# Shaping a minibinder for an antibiotic biosynthesis monooxygenase

The target is an antibiotic biosynthesis monooxygenase from Alphaproteobacteria.

Target sequence: MSGFVIIVDFRLKEGALAAFRPMIDANATASVRDEPGCRRFDVVEPEEEPGRILIYEIYDDAAAFEYHCRTPHFLNFDAQSAPLLNEKKIIRAALVCEGSS

Starting binder: MTLEEAKKIFKKNAKKLKKEGSLSVKEKEGDYQIIAFADKISDNEYELILTFIGDDDSIKAKSEKFIID

Predicted complex (target, then binder):
């Protein structure tokens, strides 16, 4: 019922956005498409911060996130995007309330 | 690596690219890295992004759409 949340804060090197966005977008698409335990994977661009990308991910549980970390699409993204980053911060959290429609 | 060379690599690996939806290849060339990334846009159409990363952290990219039948 509750979910396992991952929030990622990427700070990109100057000029890296055009290369990074397709990579993370493809990883987001593959995660939702191919992983039964991935409920949501949103790629977010903060306004007026072109070198910053935020990710909001929801998994069934921590084991589903561990599975995500072993997928070919994640491993490829992680390895290929690394030289584009100045910083990557990861927050692991419980989904405690989802606003209803 | 050139855009044409990268397209040849992705055409040779078309089965994996079609199955996975995207594919990347990394190559080191002298003092810089090159990342070739292909992403599926539609049934036959892909976007290729070729990224050059210098050892001074300079980054440049080229992109092109191409067809894999």
């Amino acid at each position: 019922m509750s979910g396992f949340v991952i929030i990622v804060d990427f700070r990109l090197k100057e000029g890296a956005l055009a290369a990074f966005r397709p990579m993370i977008d493809a990883n987001a698409t593959a995660s939702v498409r191919d992983e039964p335990g991935c409920r949501r994977f949103d790629v977010v661009e903060p306004e007026e911060e072109p070198g910053r990308i935020l990710i909001y991910e929801i998994y069934d549980d921590a084991a589903a996130f561990e599975y995500h970390c072993r997928t070919p699409h994640f491993l490829n993204f992680d390895a290929q995007s690394a030289p584009l980053l100045n910083e990557k911060k990861i927050i692991r959290a419980a989904l405690v309330c989802e606003g209803s429609s | 690596m050139t855009l044409e060379e990268a397209k040849k690599i992705f055409k040779k690996n078309a089965k994996k690219l079609k199955k996975e939806g995207s594919l990347s290849v990394k190559e080191k060339e002298g003092d810089y890295q090159i990342i070739a990334f292909a992403d599926k846009i539609s049934d036959n159409e892909y976007e290729l992004i070729l990224t050059f990363i210098g050892d001074d952290d300079s980054i440049k990219a080229k992109s092109e759409k191409f067809i894999i039948d």

All structures and binding changes described here are computational predictions, not measurements.

## The binder's sheet and its rim

Problem: Is F37Y+D57W+I59H expected to raise or lower affinity relative to the starting binder, the initial baseline?

Solution: Expected to lower it. In the baseline, F37 on strand 2 rests on the target's P22 and M23. On strand 4, D57 forms a salt bridge with target K13, and I59 lies against target K13, G15 and A16. The variant removes that acid and makes two greasy side chains more polar. It has no reliable docked structure, so the blame cannot be divided, and it is dropped.

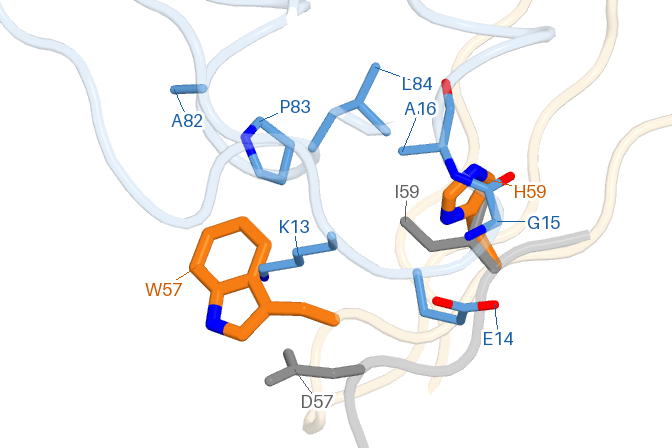
I59H and D57W, overlaid on the baseline pose near target K13, G15 and A16, with old side chains gray, new ones orange and target residues blue. Here and below, any dashes link polar atoms that lie close in one sampled model; the text follows the consensus of the predictions, so the two can differ.

Problem: What is the predicted verdict on E47Q: tighter, looser or the same binding?

Solution: About the same. Neither glutamate nor glutamine at this strand 3 position keeps steady contact with the target, which may be why the charge matters little. Binder I35 loses its contact with target M23, at no evident cost. The baseline keeps E47.

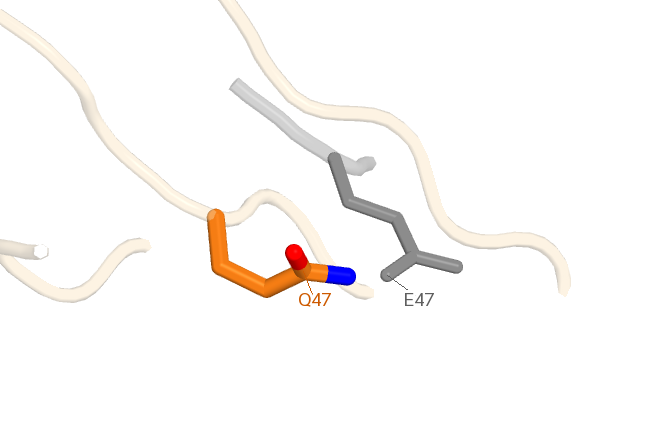
E47Q, with no target residue near enough to be drawn.

Problem: Does I53F strengthen or weaken the modelled complex?

Solution: It weakens it. I53, on strand 3, fits against the target's P83 and L84. Phenylalanine is also hydrophobic, but the variant cannot be placed on the target with confidence, suggesting that a rigid ring is too bulky here. I53 stays.

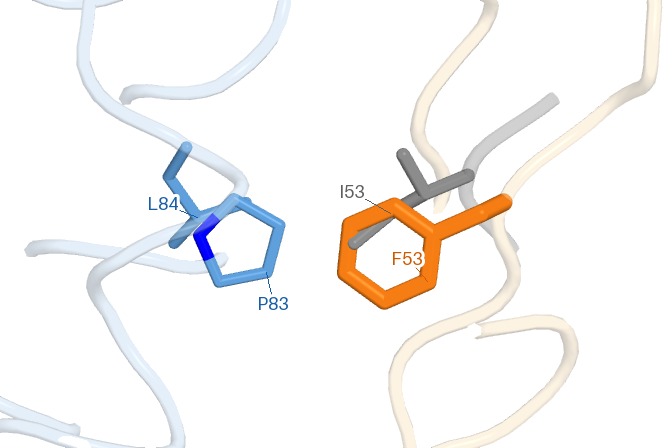
I53F beside target P83 and L84.

Problem: In what direction, if any, would S24Q+I53V+I59E move predicted binding?

Solution: Downward. S24, on strand 1, hydrogen-bonds to target N76 and touches Q80, and glutamine may be too long for that job. Valine offers the target's P83 and L84 less surface than I53 does. Glutamate at 59 could in principle pair with target K13, but it sacrifices a hydrophobic side chain. No dependable pose emerges to separate these effects, and the baseline stands.

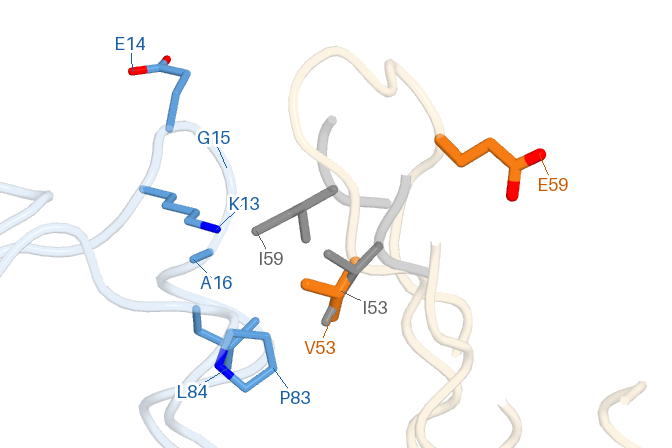
I59E and I53V, overlaid on the baseline pose near target K13, A16, P83 and L84.

Problem: Is K26H+F37I a predicted gain, a loss or neutral for binding?

Solution: A loss. K26, on strand 1, reaches the backbone of target A79 with a hydrogen bond and leans on Q80. Histidine has less reach, and isoleucine may cover the target's P22 and M23 less well than F37. Both explanations are tentative because the variant's placement is uncertain. Neither substitution is kept.

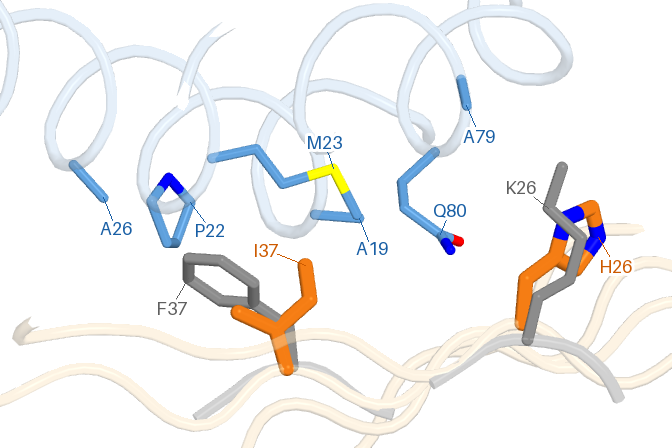
F37I and K26H, overlaid on the baseline pose near target P22, M23, A79 and Q80.

## Strands 1 and 2 along the target's helices

Problem: Is I35L+A36L+F37M expected to enhance or reduce affinity?

Solution: Expected to enhance it greatly. Where F37 meets target P22 and M23, M37 contacts M23, N76, F77 and Q80, suggesting that its flexible chain slips between two helices. L35 keeps target Q80 but not M23, and L36 grazes Q80, whereas A36 has no steady contact.

On the binder's neighboring edge, S22 gains contact with target H73 and a backbone hydrogen bond to N76, and E20 meets P72. Binder K26 loses its hold on target A79 and Q80, and I53 leaves L84. The three substitutions share the credit and together form the new baseline.

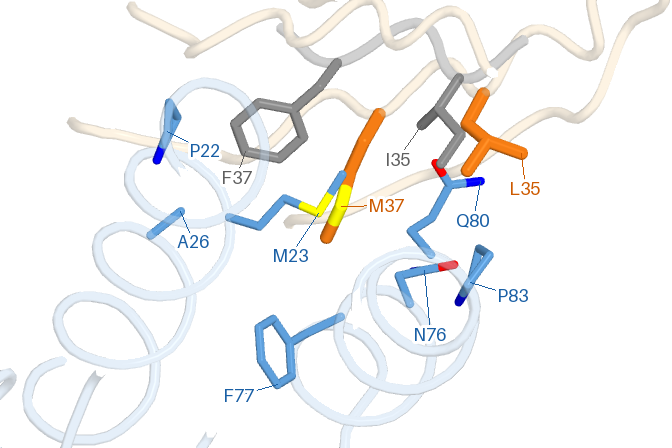
F37M and I35L among target P22, M23, N76, F77 and Q80.

Problem: Should M37S bind more tightly, more loosely or the same, according to the prediction?

Solution: More loosely. Serine hydrogen-bonds to target N76 and Q80, and binder D39 adds a bond to N76. However, methionine's packing is gone, including that on target M23 and F77, and binder S22 loses its bonds to N76 and its contact with H73. Filling this space appears to be worth more than adding polar bonds. M37 stays.

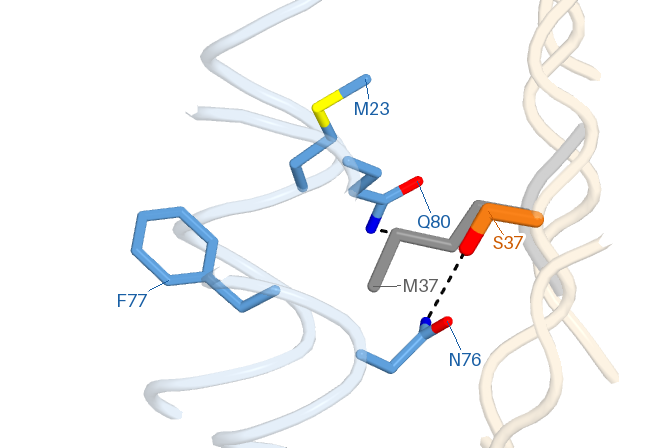
M37S beside target M23, N76, F77 and Q80.

Problem: Is S22A+L36G predicted to strengthen or weaken the complex?

Solution: To weaken it sharply. A22, on strand 1, still touches target H73 and N76 and adds P72, but the hydrogen bonds from S22 to N76 disappear, as does binder S24's packing on N76. G36 makes a backbone hydrogen bond to target Q80, yet glycine generally destabilizes strands. Either substitution could be responsible, and both are discarded.

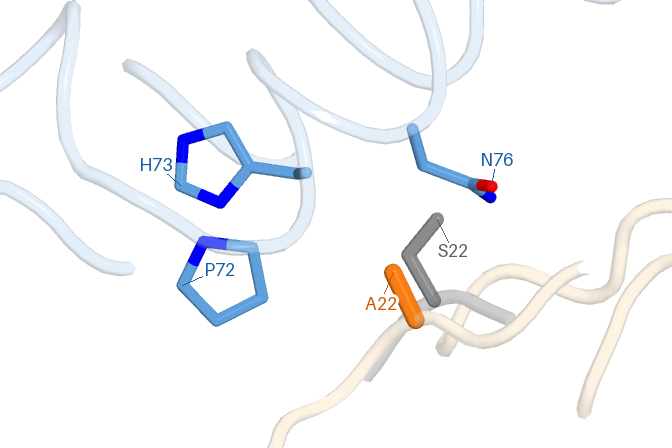
S22A beside target P72, H73 and N76.

Problem: Which way, if at all, would L36N shift computed binding?

Solution: Steeply downward, with no trustworthy pose. L36 only brushes target Q80, so its contacts do not explain the drop. Side chains alternate sides along a strand, and with 35 and 37 facing the target, 36 probably points into the binder's own core, where polar asparagine would fit poorly. L36 remains.

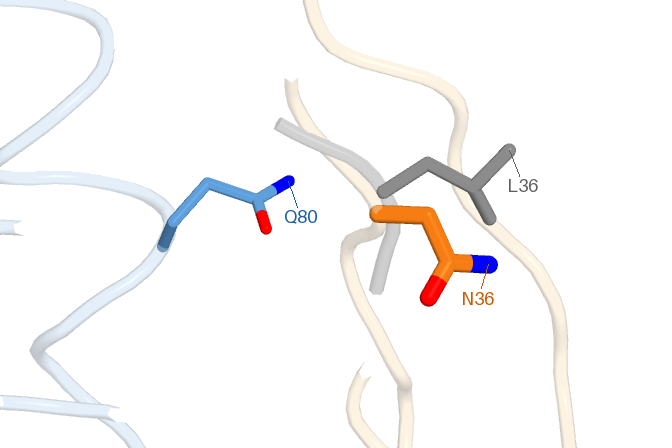
L36N, overlaid on the baseline pose near target Q80.

## Strand 2 and its neighbors

Problem: How does the prediction label K40D: gain, loss or neutral?

Solution: Gain. K40, on strand 2, touches target R33 and makes a backbone hydrogen bond with it, but this brings two positive side chains together. Aspartate replaces those contacts with a salt bridge to R33. The attraction apparently outweighs the nearness of the target's negative D34. D40 joins the baseline.

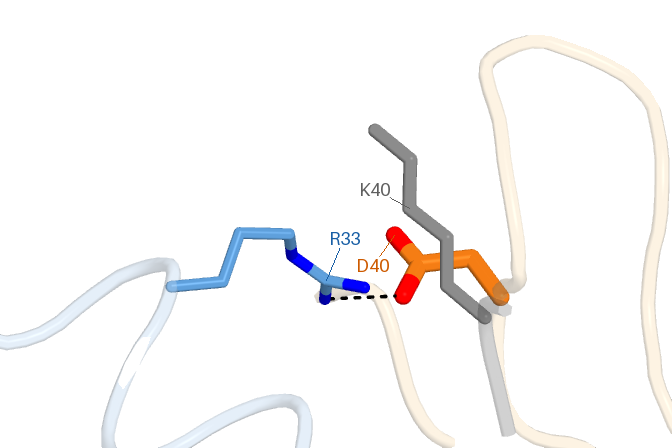
K40D beside target R33.

Problem: Is M37F+D40K+I49Y expected to increase or decrease affinity?

Solution: Expected to decrease it greatly. F37 returns to target P22 and M23, abandoning N76, F77 and Q80, and K40 forfeits the salt bridge to R33. On strand 3, Y49 touches only target P22, whereas I49 also covers M23.

The binder shifts: its K26 regains target A79 and Q80 and its Q33 meets P83, but E20 leaves P72, and S22 loses H73 and its backbone bond to N76. Reversing K40D likely explains part of the drop, and the other two substitutions cannot be separated. The baseline is unchanged.

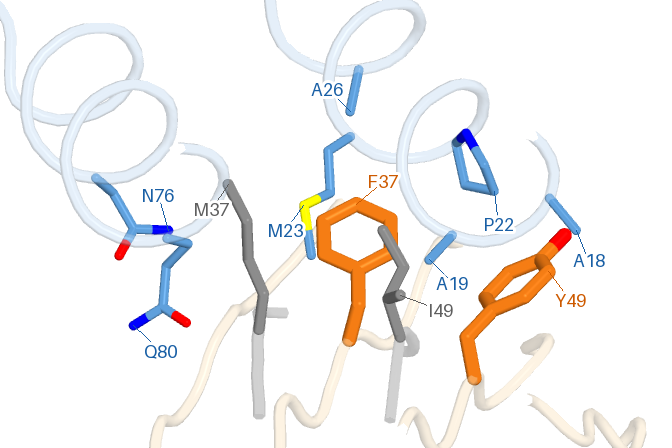
M37F and I49Y near target P22, M23, N76 and Q80.

Problem: Tighter, looser or the same: what is predicted for L36F?

Solution: Much looser, and the docking becomes unreliable. In this baseline L36 hydrogen-bonds to target Q80 through its backbone, which phenylalanine could also supply. The likelier trouble is a large ring crowding the binder's core and distorting the strand, so hydrophobicity alone seems insufficient. L36 is retained.

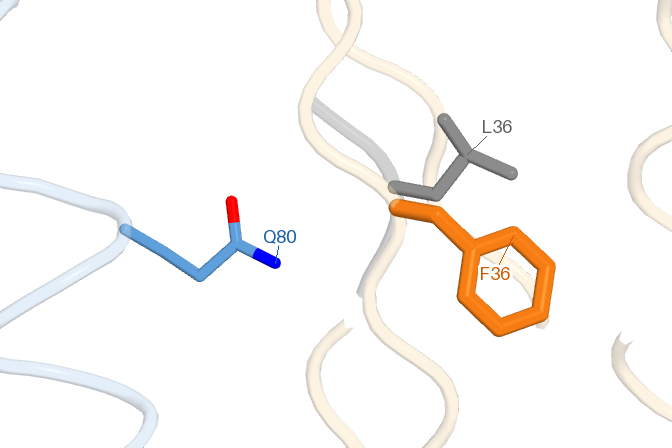
L36F near target Q80.

Problem: Does D39N+S63K make the predicted complex stronger or weaker?

Solution: Much stronger. On strand 2, N39 rests on target A26 just as D39 does, but without a charge, which may suit a nonpolar partner. On strand 4, S63 has no steady contact, while the longer K63 reaches target P22, plausibly with its hydrocarbon stem. Binder S22 also gains packing on target N76. Neither substitution is tested alone, and both enter the baseline.

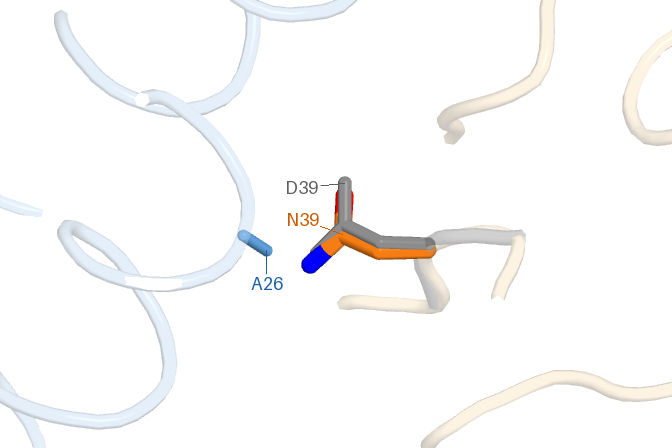
D39N beside target A26.

Problem: Would L36I move predicted binding up, down or not at all?

Solution: It stays about where it is. In place of leucine's glancing contact, I36 makes a backbone hydrogen bond to target Q80, and binder L35 picks up P83. Set against the asparagine and phenylalanine results, this suggests that position 36 suits a medium-sized aliphatic side chain, with either branching pattern. The baseline keeps L36.

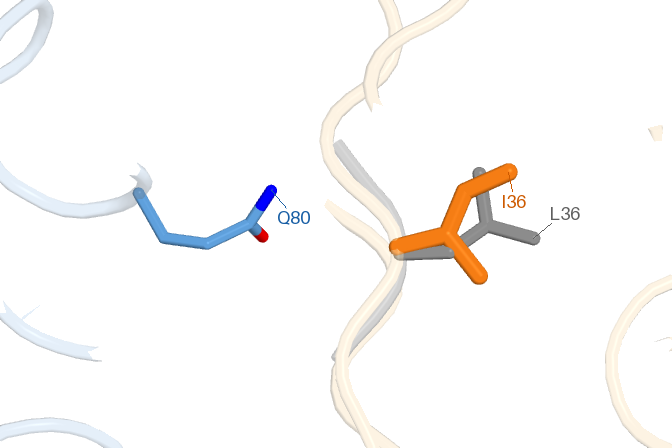
L36I near target Q80.

## Across the face of the sheet

Problem: Does T51Y+I59Q count as a gain, a loss or neutral in modelled binding?

Solution: A large loss. T51, on strand 3, sits against target A19, where tyrosine may lack room. I59 now covers target L84 as well as K13, G15 and A16, and glutamine is a more polar partner for that patch. With no credible pose, neither cause is established. The variant is set aside.

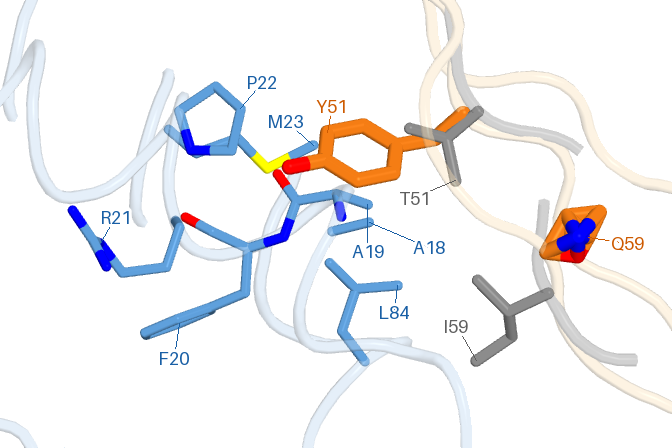
I59Q and T51Y, overlaid on the baseline pose near target A19, P22, M23 and L84.

Problem: Is L35T+N39K expected to be affinity-enhancing or affinity-reducing?

Solution: Expected to be strongly reducing. L35 lies against target Q80, and threonine is shorter and more polar. Lysine in place of N39 would bring a long, charged side chain to the target's small A26. These are only possible causes, since the variant has no well-defined pose. L35 and N39 stay.

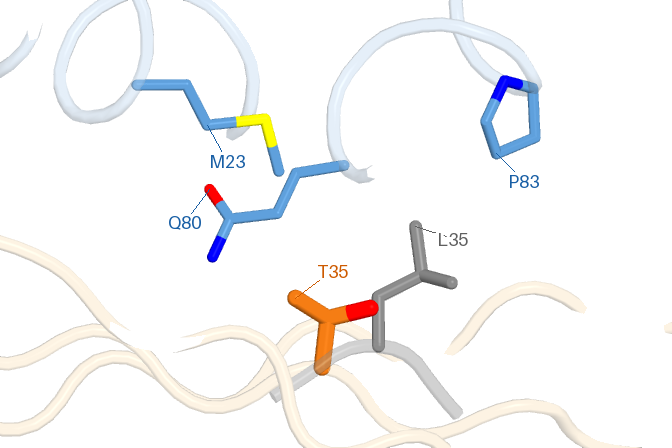
L35T near target M23, Q80 and P83.

Problem: What verdict does the prediction give L23A+L35I+I49T: tighter, looser or the same?

Solution: Far looser. I35 still contacts target Q80, but T49 only skims P22, while I49 covers both P22 and M23. On strand 1, L23 hardly meets target N76, and A23 makes a backbone hydrogen bond to it. Binder S24 gains a bond to target Q80 but loses packing on N76, and both S22 and S24 lose their backbone bonds to N76. Thinner packing and a disturbed strand edge may both contribute. The baseline holds.

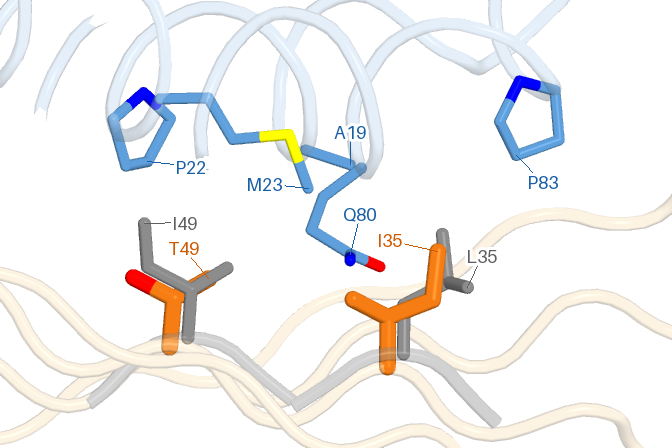
L35I and I49T near target P22, M23 and Q80.

Problem: Would S22A+L23E+K26L strengthen or weaken the computed complex?

Solution: It would weaken it severely, leaving no convincing pose. All three positions are on strand 1. Alanine lacks the hydroxyl that S22 offers target N76, and glutamate may put a charge into the binder's core in place of L23. K26 makes only marginal contact with target A79 and Q80, so its part is unclear. None of the three is kept.

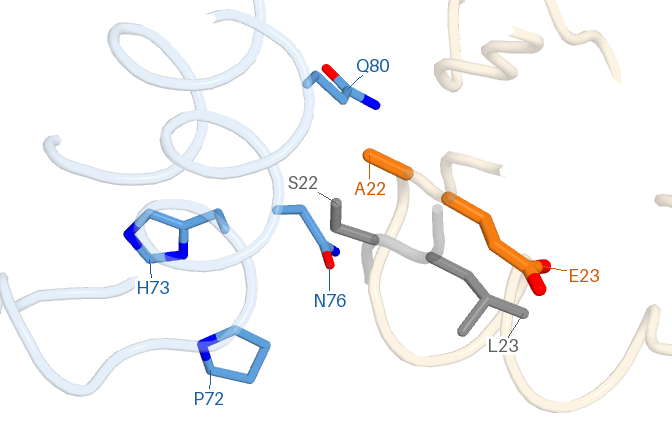
S22A and L23E near target P72, H73, N76 and Q80.

## The whole interface

The best design carries I35L+A36L+F37M+D39N+K40D+S63K. It is predicted to bind far better than the starting binder, with a confidently modelled interface.

Final binder: MTLEEAKKIFKKNAKKLKKEGSLSVKEKEGDYQILLMANDISDNEYELILTFIGDDDSIKAKKEKFIID

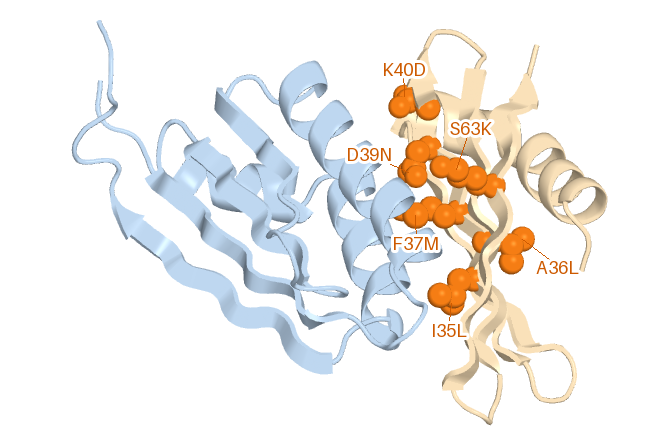
The final complex, with the target pale blue, the binder pale orange and side chains that differ from the start shown as orange spheres.

The predictions favor a binder sheet whose edge hydrogen-bonds to the target's N76 and Q80, using small hydroxyl side chains at 22 and 24 and backbone bonds from 22, 24 and 25. Beside that edge, they favor a flexible hydrophobic M37 among target M23, N76, F77 and Q80, with L35 against Q80 and leucine or isoleucine at 36.

Across the rest of the sheet, the favored design keeps binder I49 on target P22 and M23, compact T51 and A61 on A19, I53 on P83, and I59 on the K13 loop and L84. At the rim, the predictions favor an acid at 40 facing target R33 and, as a pair, neutral N39 on A26 and long K63 on P22.

They disfavor serine at 37, asparagine or phenylalanine at 36, phenylalanine at 53 and lysine at 40. Alanine at 22, polar residues at 35, 49 or 59, and tyrosine at 49 or 51 also accompany weaker predicted binding, though only in combination with other substitutions.